# Designing an antibody Fv against UPF0102 protein alr1796

The binder covers a surface made of a helical stretch rich in lysine and arginine, a neighbouring strand, and a loop bearing a tryptophan. This surface belongs to UPF0102 protein alr1796 from Cyanophyceae, and the sequence shown may be one domain of it. All structures and outcomes here come from computation, not experiment.

Target sequence: MSHLNIANLGEDFVAQWLQSTGWIILHRQFSCRWGEIDIIAQHTRNNQESILAFVEVKTRSPGNWDDGGRGAITLKKQAKIERTAKIFLAKYPDKAEYICRFDVAIVAYQGISQQDHAAIGEYKFQLQEYIPAAFDCLIY

Starting Fv: VH: EVQLVESGGGLVQPGGSLRLSCAASGFTFGDFAMHWVRQAPGKGLEWVAAIVLDDGDTYYADSVKGRFTISADTSKNTAYLQMNSLRAEDTAVYYCSRDGGTGTDDVWGQGTLVTVSS VL: DIQMTQSPSSLSASVGDRVTITCRASQDIEFFLAWYQQKPGKAPKLLIYSASSLQSGVPSRFSGSRSGTDFTLTISSLQPEDFATYYCQQYRSSSGTFGQGTKVEIK

A model of the two together, with the target as the first chain:
Amino acid sequence: MSHLNIANLGEDFVAQWLQSTGWIILHRQFSCRWGEIDIIAQHTRNNQESILAFVEVKTRSPGNWDDGGRGAITLKKQAKIERTAKIFLAKYPDKAEYICRFDVAIVAYQGISQQDHAAIGEYKFQLQEYIPAAFDCLIY
Amino acid sequence: EVQLVESGGGLVQPGGSLRLSCAASGFTFGDFAMHWVRQAPGKGLEWVAAIVLDDGDTYYADSVKGRFTISADTSKNTAYLQMNSLRAEDTAVYYCSRDGGTGTDDVWGQGTLVTVSS
Amino acid sequence: DIQMTQSPSSLSASVGDRVTITCRASQDIEFFLAWYQQKPGKAPKLLIYSASSLQSGVPSRFSGSRSGTDFTLTISSLQPEDFATYYCQQYRSSSGTFGQGTKVEIK
């Protein structure tokens, strides 16, 4: 059993936040030979078209003000996410009829006692920003 | 109409070099990958190399690492395999193939024969 | 390093028979398994991707299934044009390892 790391806990936090705001989580950490997507979620409303969101989670450490975590995703990372999304849709073709969207979630965390592993408490996470449609969906 | 055509195969002595080309037509190189897969006479398929077209990352089988180099020229819709320090066990038909949307190879060329022999 | 063990190495069957070919991965590859058909002197042709998804233009008599690390290609009613060698390929890792192949001969 692997230890949870900060990135995994941040993804858990975002997944719970999405569920609390009406999203259904379809996959976590979906990966292929050419890339990875942190969260895949759908939002379905009565008589409305469903949205399929491919979500990248960026977890910021305490005091890291200069990491550029506002939602900018490098072109290389965007390409990896897009390739991985296409592979997901090839496996689950019924989802190809959804309106697809690429989102970014920025979370920050604070540790209670980072130096003492024997007494390590929980981290406190906060959603800094959720950026819907952070870059264009070019799948269709 | 979608087609891959390999060229550049032939007879070469051990230790020699050869460059294979894979020309694409009926599509433009996309955001996935091109592969080289080889088949020794009477044997099964062996994956050799891949290039991910939109970022240029390359991957190699251990049997060819350090000797073979895959590349692509997107302006020419062509992938290449530079083969150096050739060995008898590199004798095979070399196929190029496209990963065009399924995550695996959906278009294949007809292959080009490389024979490494003294 | 992911190894693919394919069985049987060859089989003979009559037109109309149900044929199954098995491929076992040395580790978990999820659904990243493809099946190819190769006729003598020809390039391979993709039949099945994502373990069970039928490639466009492939007859519905071909199907794939997964149970853990065991994968099966089934031809529900063998036709004369199905004489070929069949290969599985894992594509979970970048290396894309193939099985050794299964030659299907028509009696």

Binder residues carry H: for the heavy chain or L: for the light chain, and target residues have no prefix. Numbering runs sequentially along each chain rather than following an antibody scheme. Each trial mutates the baseline, the best design so far, and is compared with it.

## Trial 1

Would the Fv bind more weakly or more strongly with glycine in place of H:Asp31 and H:Ala50, leucine in place of H:Val52 and valine in place of L:Tyr91? Much more weakly, the prediction says, so the starting design remains the baseline.

H:Asp31 in CDR-H1 forms a salt bridge with Lys86, although it also lies near the like-charged Glu82. Glycine there makes no lasting contact, and glycine at H:50 gives up a faint touch on Trp34. H:Leu52 still packs against Trp34 and Arg83, and L:Val91 against Arg33. Elsewhere, L:Tyr49 leaves Ala90 and L:Arg92 loses a hydrogen bond to Ser31. The lost salt bridge may contribute, but the mutations cannot be judged separately.

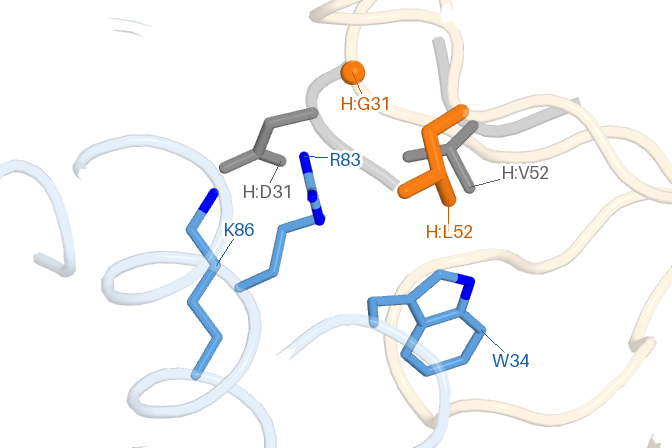
Leucine in place of H:Val52 and glycine in place of H:Asp31 are shown with Trp34, Arg83 and Lys86, with old side chains gray, new ones orange and target residues blue. These views use one predicted model apiece and draw its polar contacts as dashes; the text goes by what most predictions agree on, which may be fewer bonds.

## Trial 2

True or false: binding weakens with aspartate in place of H:Gly101, serine in place of H:Thr102, methionine in place of L:Phe32 and threonine in place of L:Ser94? False: it is predicted to strengthen, and all four mutations enter the baseline.

In CDR-H3, H:Gly101 only grazes Lys86, whereas aspartate forms a salt bridge with it as H:Asp31 loses its own. H:Ser102 stays marginal. In CDR-L1, the flexible methionine keeps phenylalanine's contact with Cys32 and also reaches Phe30. L:Thr94 packs on Arg33, though the backbone hydrogen bonds to it from L:93 and L:94 disappear. H:Asp99 gains a salt bridge with Arg33 and packing on Trp34, while L:Phe31 reaches Ile87. Better charge pairing and broader nonpolar contact plausibly share the credit.

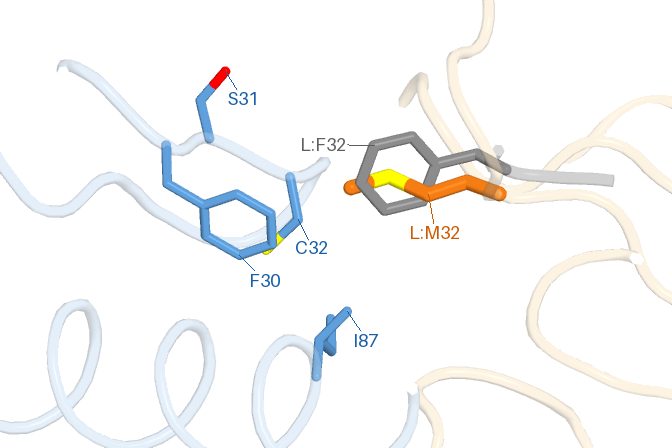
Methionine in place of L:Phe32 is shown with Phe30, Ser31, Cys32 and Ile87.

## Trial 3

Do phenylalanine in place of H:Asp57 and aspartate in place of H:Ser102 help the Fv stick to the target? No, predicted binding is far worse, and neither is kept.

The variant cannot be placed reliably on the target, so its contacts are unknown. In the baseline, H:Asp57 of CDR-H2 pairs with Lys76, a salt bridge that phenylalanine cannot make. H:Ser102 lies beside the nonpolar Ile87 and Ala90, where a charge could be costly. Either mutation might be responsible.

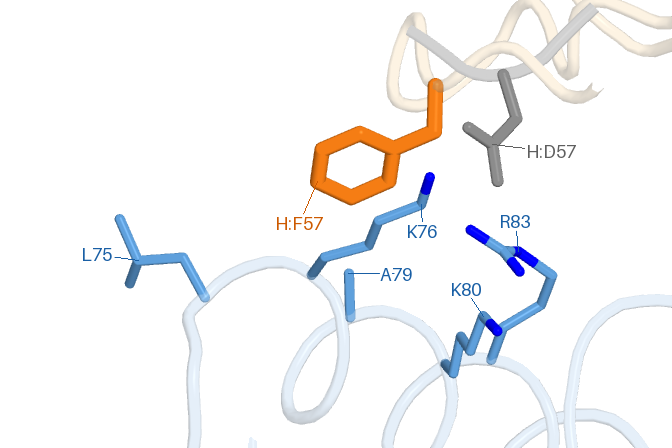
Phenylalanine in place of H:Asp57 is shown with Leu75, Lys76, Ala79, Lys80 and Arg83.

## Trial 4

Do serine in place of H:Gly103 and glutamine in place of L:Thr94 do anything to binding? Yes, they are expected to weaken it greatly, and the baseline stands.

H:Gly103 in CDR-H3 hydrogen-bonds to Arg33 through its backbone. Serine loses this bond and merely brushes Arg33, Trp34 and Ile87. L:Gln94 trades packing on Arg33 for a backbone hydrogen bond to it and packing on Trp34. Light-chain contacts with Phe30, Ala90 and Lys91 are also lost. One possible reading is that H:103 has little room for a side chain, and adding one shifts the Fv.

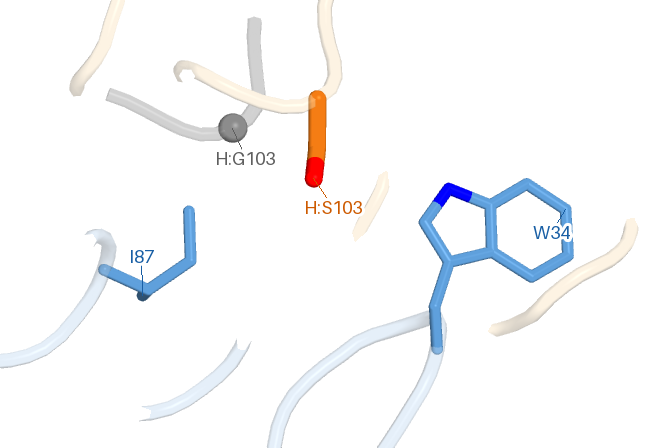
Serine in place of H:Gly103 is shown with Trp34 and Ile87.

## Trial 5

Would glutamate in place of H:Asp99 make binding weaker or stronger? Stronger, according to the prediction, and this mutation joins the baseline.

Both acids at this CDR-H3 position hydrogen-bond to Trp34 and pack against it. Glutamate actually loses the salt bridge with Arg33, and H:Gly103 loses its bond to that residue too. The gains come elsewhere: H:Asp55 pairs with Lys80, H:Asp101 packs on Lys86, and L:Glu30 hydrogen-bonds to His27. The extra methylene may let the Fv hold Trp34 while settling more comfortably over the surrounding surface.

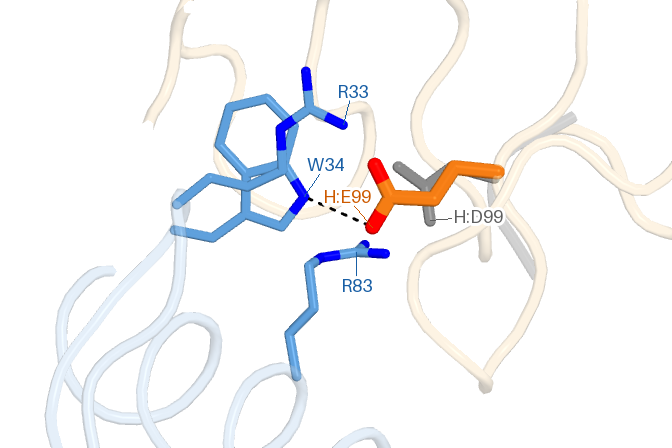
Glutamate in place of H:Asp99 is shown with Arg33, Trp34 and Arg83.

## Trial 6

True or false: threonine in place of L:Phe31 makes the Fv a weaker binder? True, as modelled, so phenylalanine stays.

The ring of L:Phe31 in CDR-L1 packs against Phe30, Ile87 and Lys91, bridging strand and helix. Threonine reaches only Lys91. Its neighbours suffer too: L:Glu30 lets go of His27, L:Met32 of Phe30, and L:Ser50 of Lys91. New packing by H:Asp54 on Ala79 and L:Thr94 on Trp34 does not compensate. This lone mutation suggests that the patch suits a large nonpolar side chain.

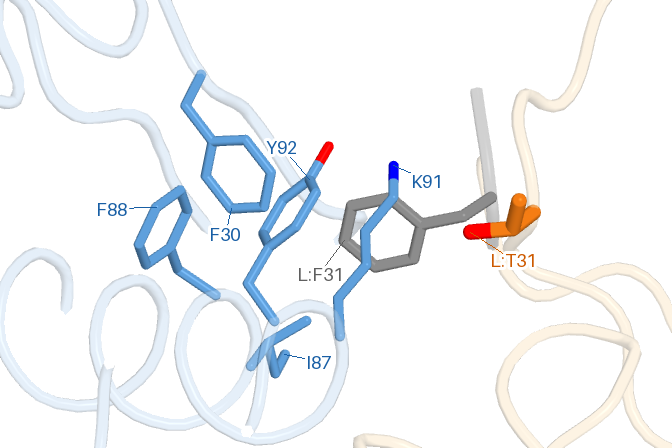
Threonine in place of L:Phe31 is shown with Phe30, Ile87, Phe88, Lys91 and Tyr92.

## Trial 7

Does the Fv stick better with serine in place of H:Tyr59 and alanine in place of L:Ser93? No, computed binding stays roughly where it is, and the baseline is unchanged.

H:Tyr59 in CDR-H2 packs on Trp34 and hydrogen-bonds to Lys80, while serine hardly reaches Trp34. H:His35 also leaves Trp34, and H:Asp55 loses Lys80, though L:Met32 gains Ile87. L:Ala93 preserves the hydrogen bond to Arg33, which uses the backbone and needs no hydroxyl. The contacts do not explain why the losses cost so little.

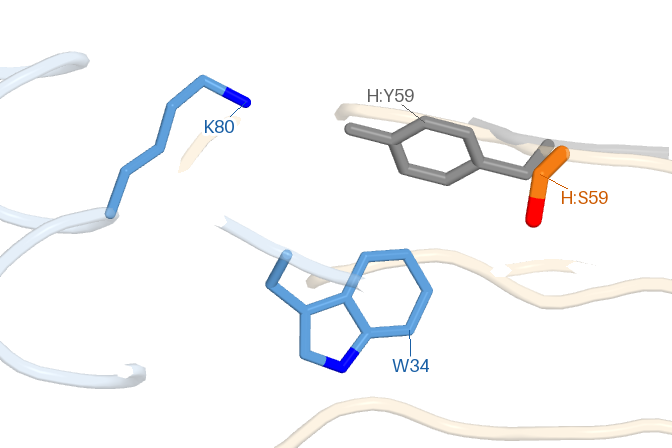
Serine in place of H:Tyr59 is shown with Trp34 and Lys80.

## Trial 8

Do proline in place of H:Val52 and leucine in place of H:Tyr59 affect binding at all? Yes, they are predicted to strengthen it, and both are carried forward.

Proline packs on Trp34 and Arg83 as valine does. Leucine keeps tyrosine's contact with Trp34 but cannot hydrogen-bond to Lys80. H:Ala33 gains packing on Trp34, H:Asp55 on Ala79 and L:Met32 on Ile87, while H:His35 and L:Tyr91 lose theirs on Trp34 and Arg33, respectively. Proline may steady CDR-H2, and leucine may fit the indole ring well, but the gain belongs to the pair.

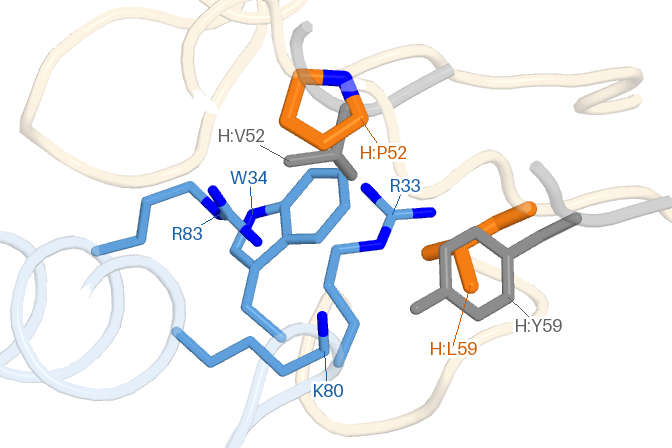
Proline in place of H:Val52 and leucine in place of H:Tyr59 are shown with Arg33, Trp34, Lys80 and Arg83.

## Trial 9

Would alanine in place of L:Arg92 and glutamine in place of L:Thr94 weaken binding or strengthen it? Probably neither: the predictions are about equal, and the baseline stands.

Alanine loses arginine's hydrogen bonds to Ser31 but retains the backbone-to-backbone bond with Arg33. Glutamine gives up threonine's backbone bond to Arg33 and only skims it. These CDR-L3 side chains appear dispensable. Since glutamine is tolerated here, serine at H:103 becomes the likelier cause of the drop in trial 4, although the baselines differ.

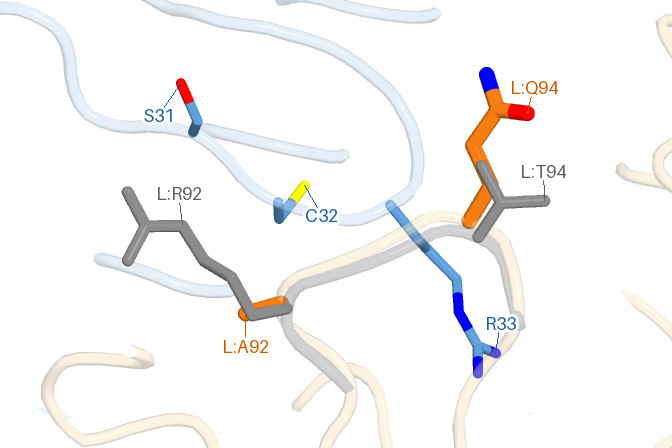
Alanine in place of L:Arg92 and glutamine in place of L:Thr94 are shown with Ser31, Cys32 and Arg33.

## Trial 10

True or false: leucine in place of L:Tyr49 weakens binding? False, as predicted binding hardly shifts, and tyrosine is retained.

This framework position now makes only glancing contact with Ala90, whichever side chain it carries. With so little interaction at stake, exchanging a ring for a branched nonpolar group seems to matter little.

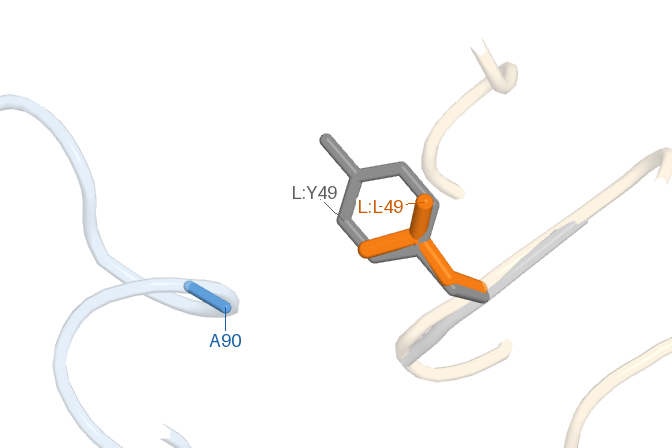
Leucine in place of L:Tyr49 is shown with Ala90.

## Trial 11

Do threonine in place of H:Gly103 and serine in place of L:Tyr49 improve the Fv's grip? No, binding is expected to be much worse, and both are dropped.

No dependable bound structure emerges. In the baseline, H:Gly103 just touches Ile87 and L:Tyr49 just touches Ala90. Both variants that add a side chain at H:103 fare badly, which suggests a need for glycine's small size or backbone freedom. Neither isolates that change, however, and serine at L:49 could also hurt.

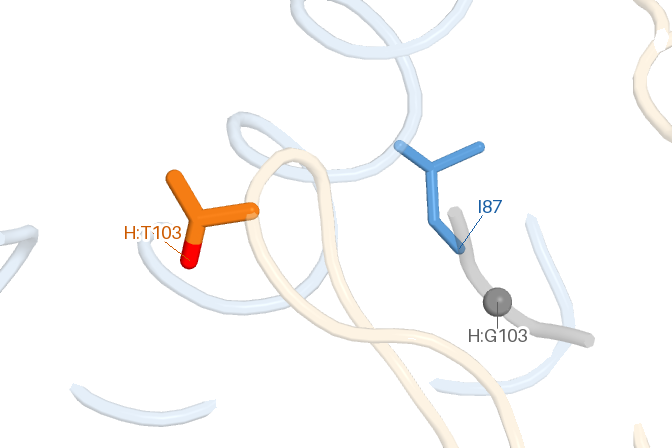
Threonine in place of H:Gly103 is shown with Ile87, with the variant laid onto the earlier design's pose.

## Trial 12

Does alanine in place of L:Thr94 do anything to binding? Not really: it is modelled as neutral, and threonine stays.

The backbone hydrogen bond to Arg33 fades to a light touch, while H:Asp57 gains packing on Lys76. As in trial 9, losing this bond costs little, suggesting that L:94 is a permissive position.

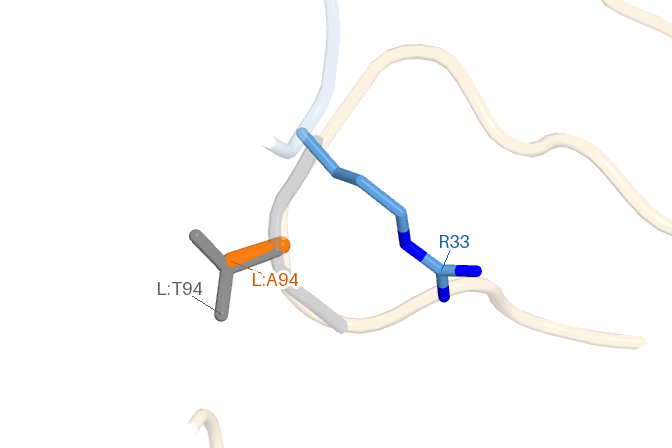
Alanine in place of L:Thr94 is shown with Arg33.

## Trial 13

Would binding be weaker or stronger with tryptophan in place of H:Leu59, serine in place of H:Asp101, tyrosine in place of L:Phe31 and leucine in place of L:Tyr91? Far weaker, by prediction, so none is adopted.

Serine loses the salt bridge with Lys86. L:Tyr31 keeps Phe30 and Lys91 and hydrogen-bonds to the backbone of Ser31, but leaves Ile87. H:Trp59 still packs on Trp34, and L:Leu91 packs on Arg33, which tyrosine only brushes. Packing around Trp34 rearranges, and H:Asp55 loses Ala79 and Lys80. The weakened hold on the helical stretch plausibly outweighs the new contacts, though no single mutation can be blamed.

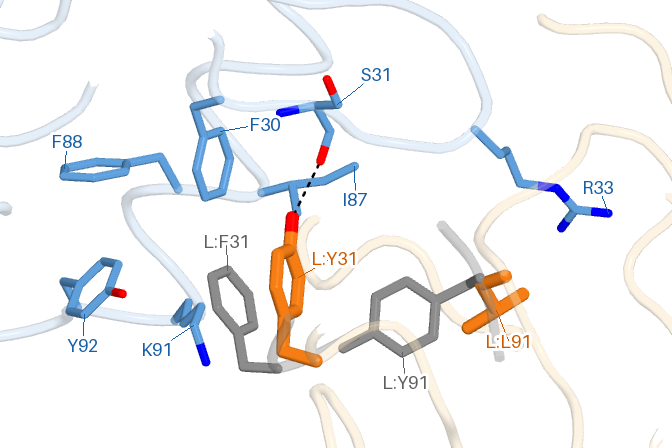
Tyrosine in place of L:Phe31 and leucine in place of L:Tyr91 are shown with Phe30, Ser31, Arg33, Ile87, Phe88, Lys91 and Tyr92.

## Trial 14

True or false: binding weakens with glutamate in place of H:Pro52, valine in place of L:Phe31, lysine in place of L:Arg92 and leucine in place of L:Gly96? True, and the computed loss is large, so the baseline holds.

H:Glu52 keeps Trp34 and forms a salt bridge with Arg83, but H:Asp54 and H:Asp55 both lose theirs, perhaps because the acids compete. L:Val31, like threonine earlier, reaches only Lys91. L:Lys92 makes no persistent contact, while L:Leu96 adds packing on Arg33. Shrinking L:31 probably contributes, given trial 6, but may not explain the whole drop.

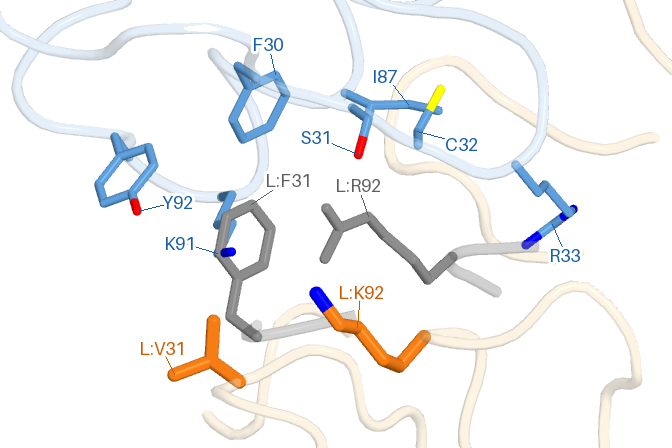
Valine in place of L:Phe31 and lysine in place of L:Arg92 are shown with Phe30, Ser31, Cys32, Arg33, Ile87, Lys91 and Tyr92.

## Trial 15

Does the Fv stick better with glutamine in place of H:Glu99 and asparagine in place of L:Phe31? No, predicted binding is far poorer, and neither is kept.

The variant's position on the target is too uncertain to read contacts from. Glutamine removes the charge from a partner of Trp34, and asparagine puts a small polar group where a ring spans Phe30, Ile87 and Lys91. The latter fits the earlier results at L:31, while the cost of neutralising H:99 remains unknown.

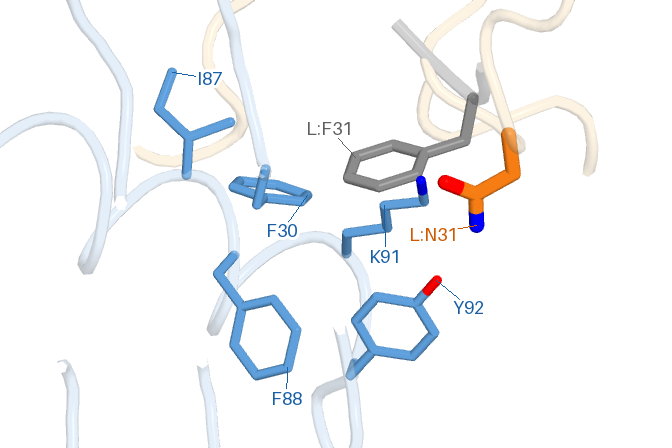
Asparagine in place of L:Phe31 is shown with Phe30, Ile87, Phe88, Lys91 and Tyr92.

## The best design

The baseline from trial 8 is the overall best, with a confidently modelled interface and far better predicted binding than the start. It combines H:Pro52, H:Leu59, H:Glu99, H:Asp101, H:Ser102, L:Met32 and L:Thr94.

Final Fv: VH: EVQLVESGGGLVQPGGSLRLSCAASGFTFGDFAMHWVRQAPGKGLEWVAAIPLDDGDTLYADSVKGRFTISADTSKNTAYLQMNSLRAEDTAVYYCSREGDSGTDDVWGQGTLVTVSS VL: DIQMTQSPSSLSASVGDRVTITCRASQDIEFMLAWYQQKPGKAPKLLIYSASSLQSGVPSRFSGSRSGTDFTLTISSLQPEDFATYYCQQYRSTSGTFGQGTKVEIK

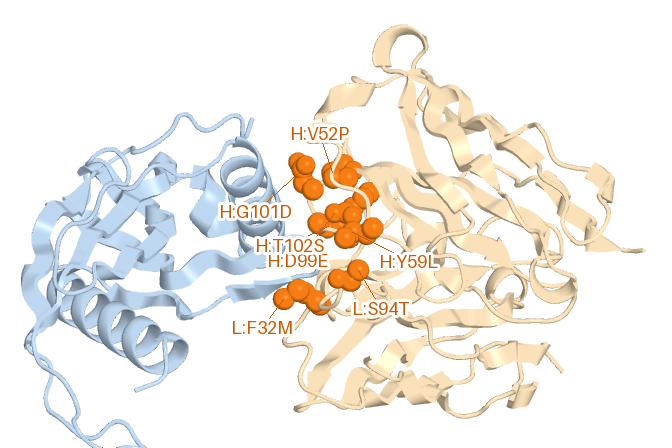
The whole final complex is shown with the target pale blue, the binder pale orange and side chains that differ from the start as orange spheres.

## What this target wants

The predictions favor acids facing the basic helical stretch: H:Asp54 and H:Asp55 at Arg83, H:Asp55 and H:Asp57 at Lys80, H:Asp57 at Lys76, and H:Asp101 at Lys86. Around Trp34 they favor compact nonpolar packing from H:Ala33, H:Pro52 and H:Leu59, with a hydrogen bond from H:Glu99, which outperforms aspartate. The patch formed by Phe30, Cys32, Ile87 and Lys91 suits phenylalanine at L:31 with methionine beside it.

There appears to be freedom at L:92 to L:94, where contact with Arg33 runs mainly through the backbone, and leucine is tolerated at L:49. The clearest thing to avoid is a small side chain at L:31. On evidence from combined mutations only, the predictions also discourage adding a side chain at H:103, removing the acid at H:57, H:99 or H:101, and crowding another acid against Arg83.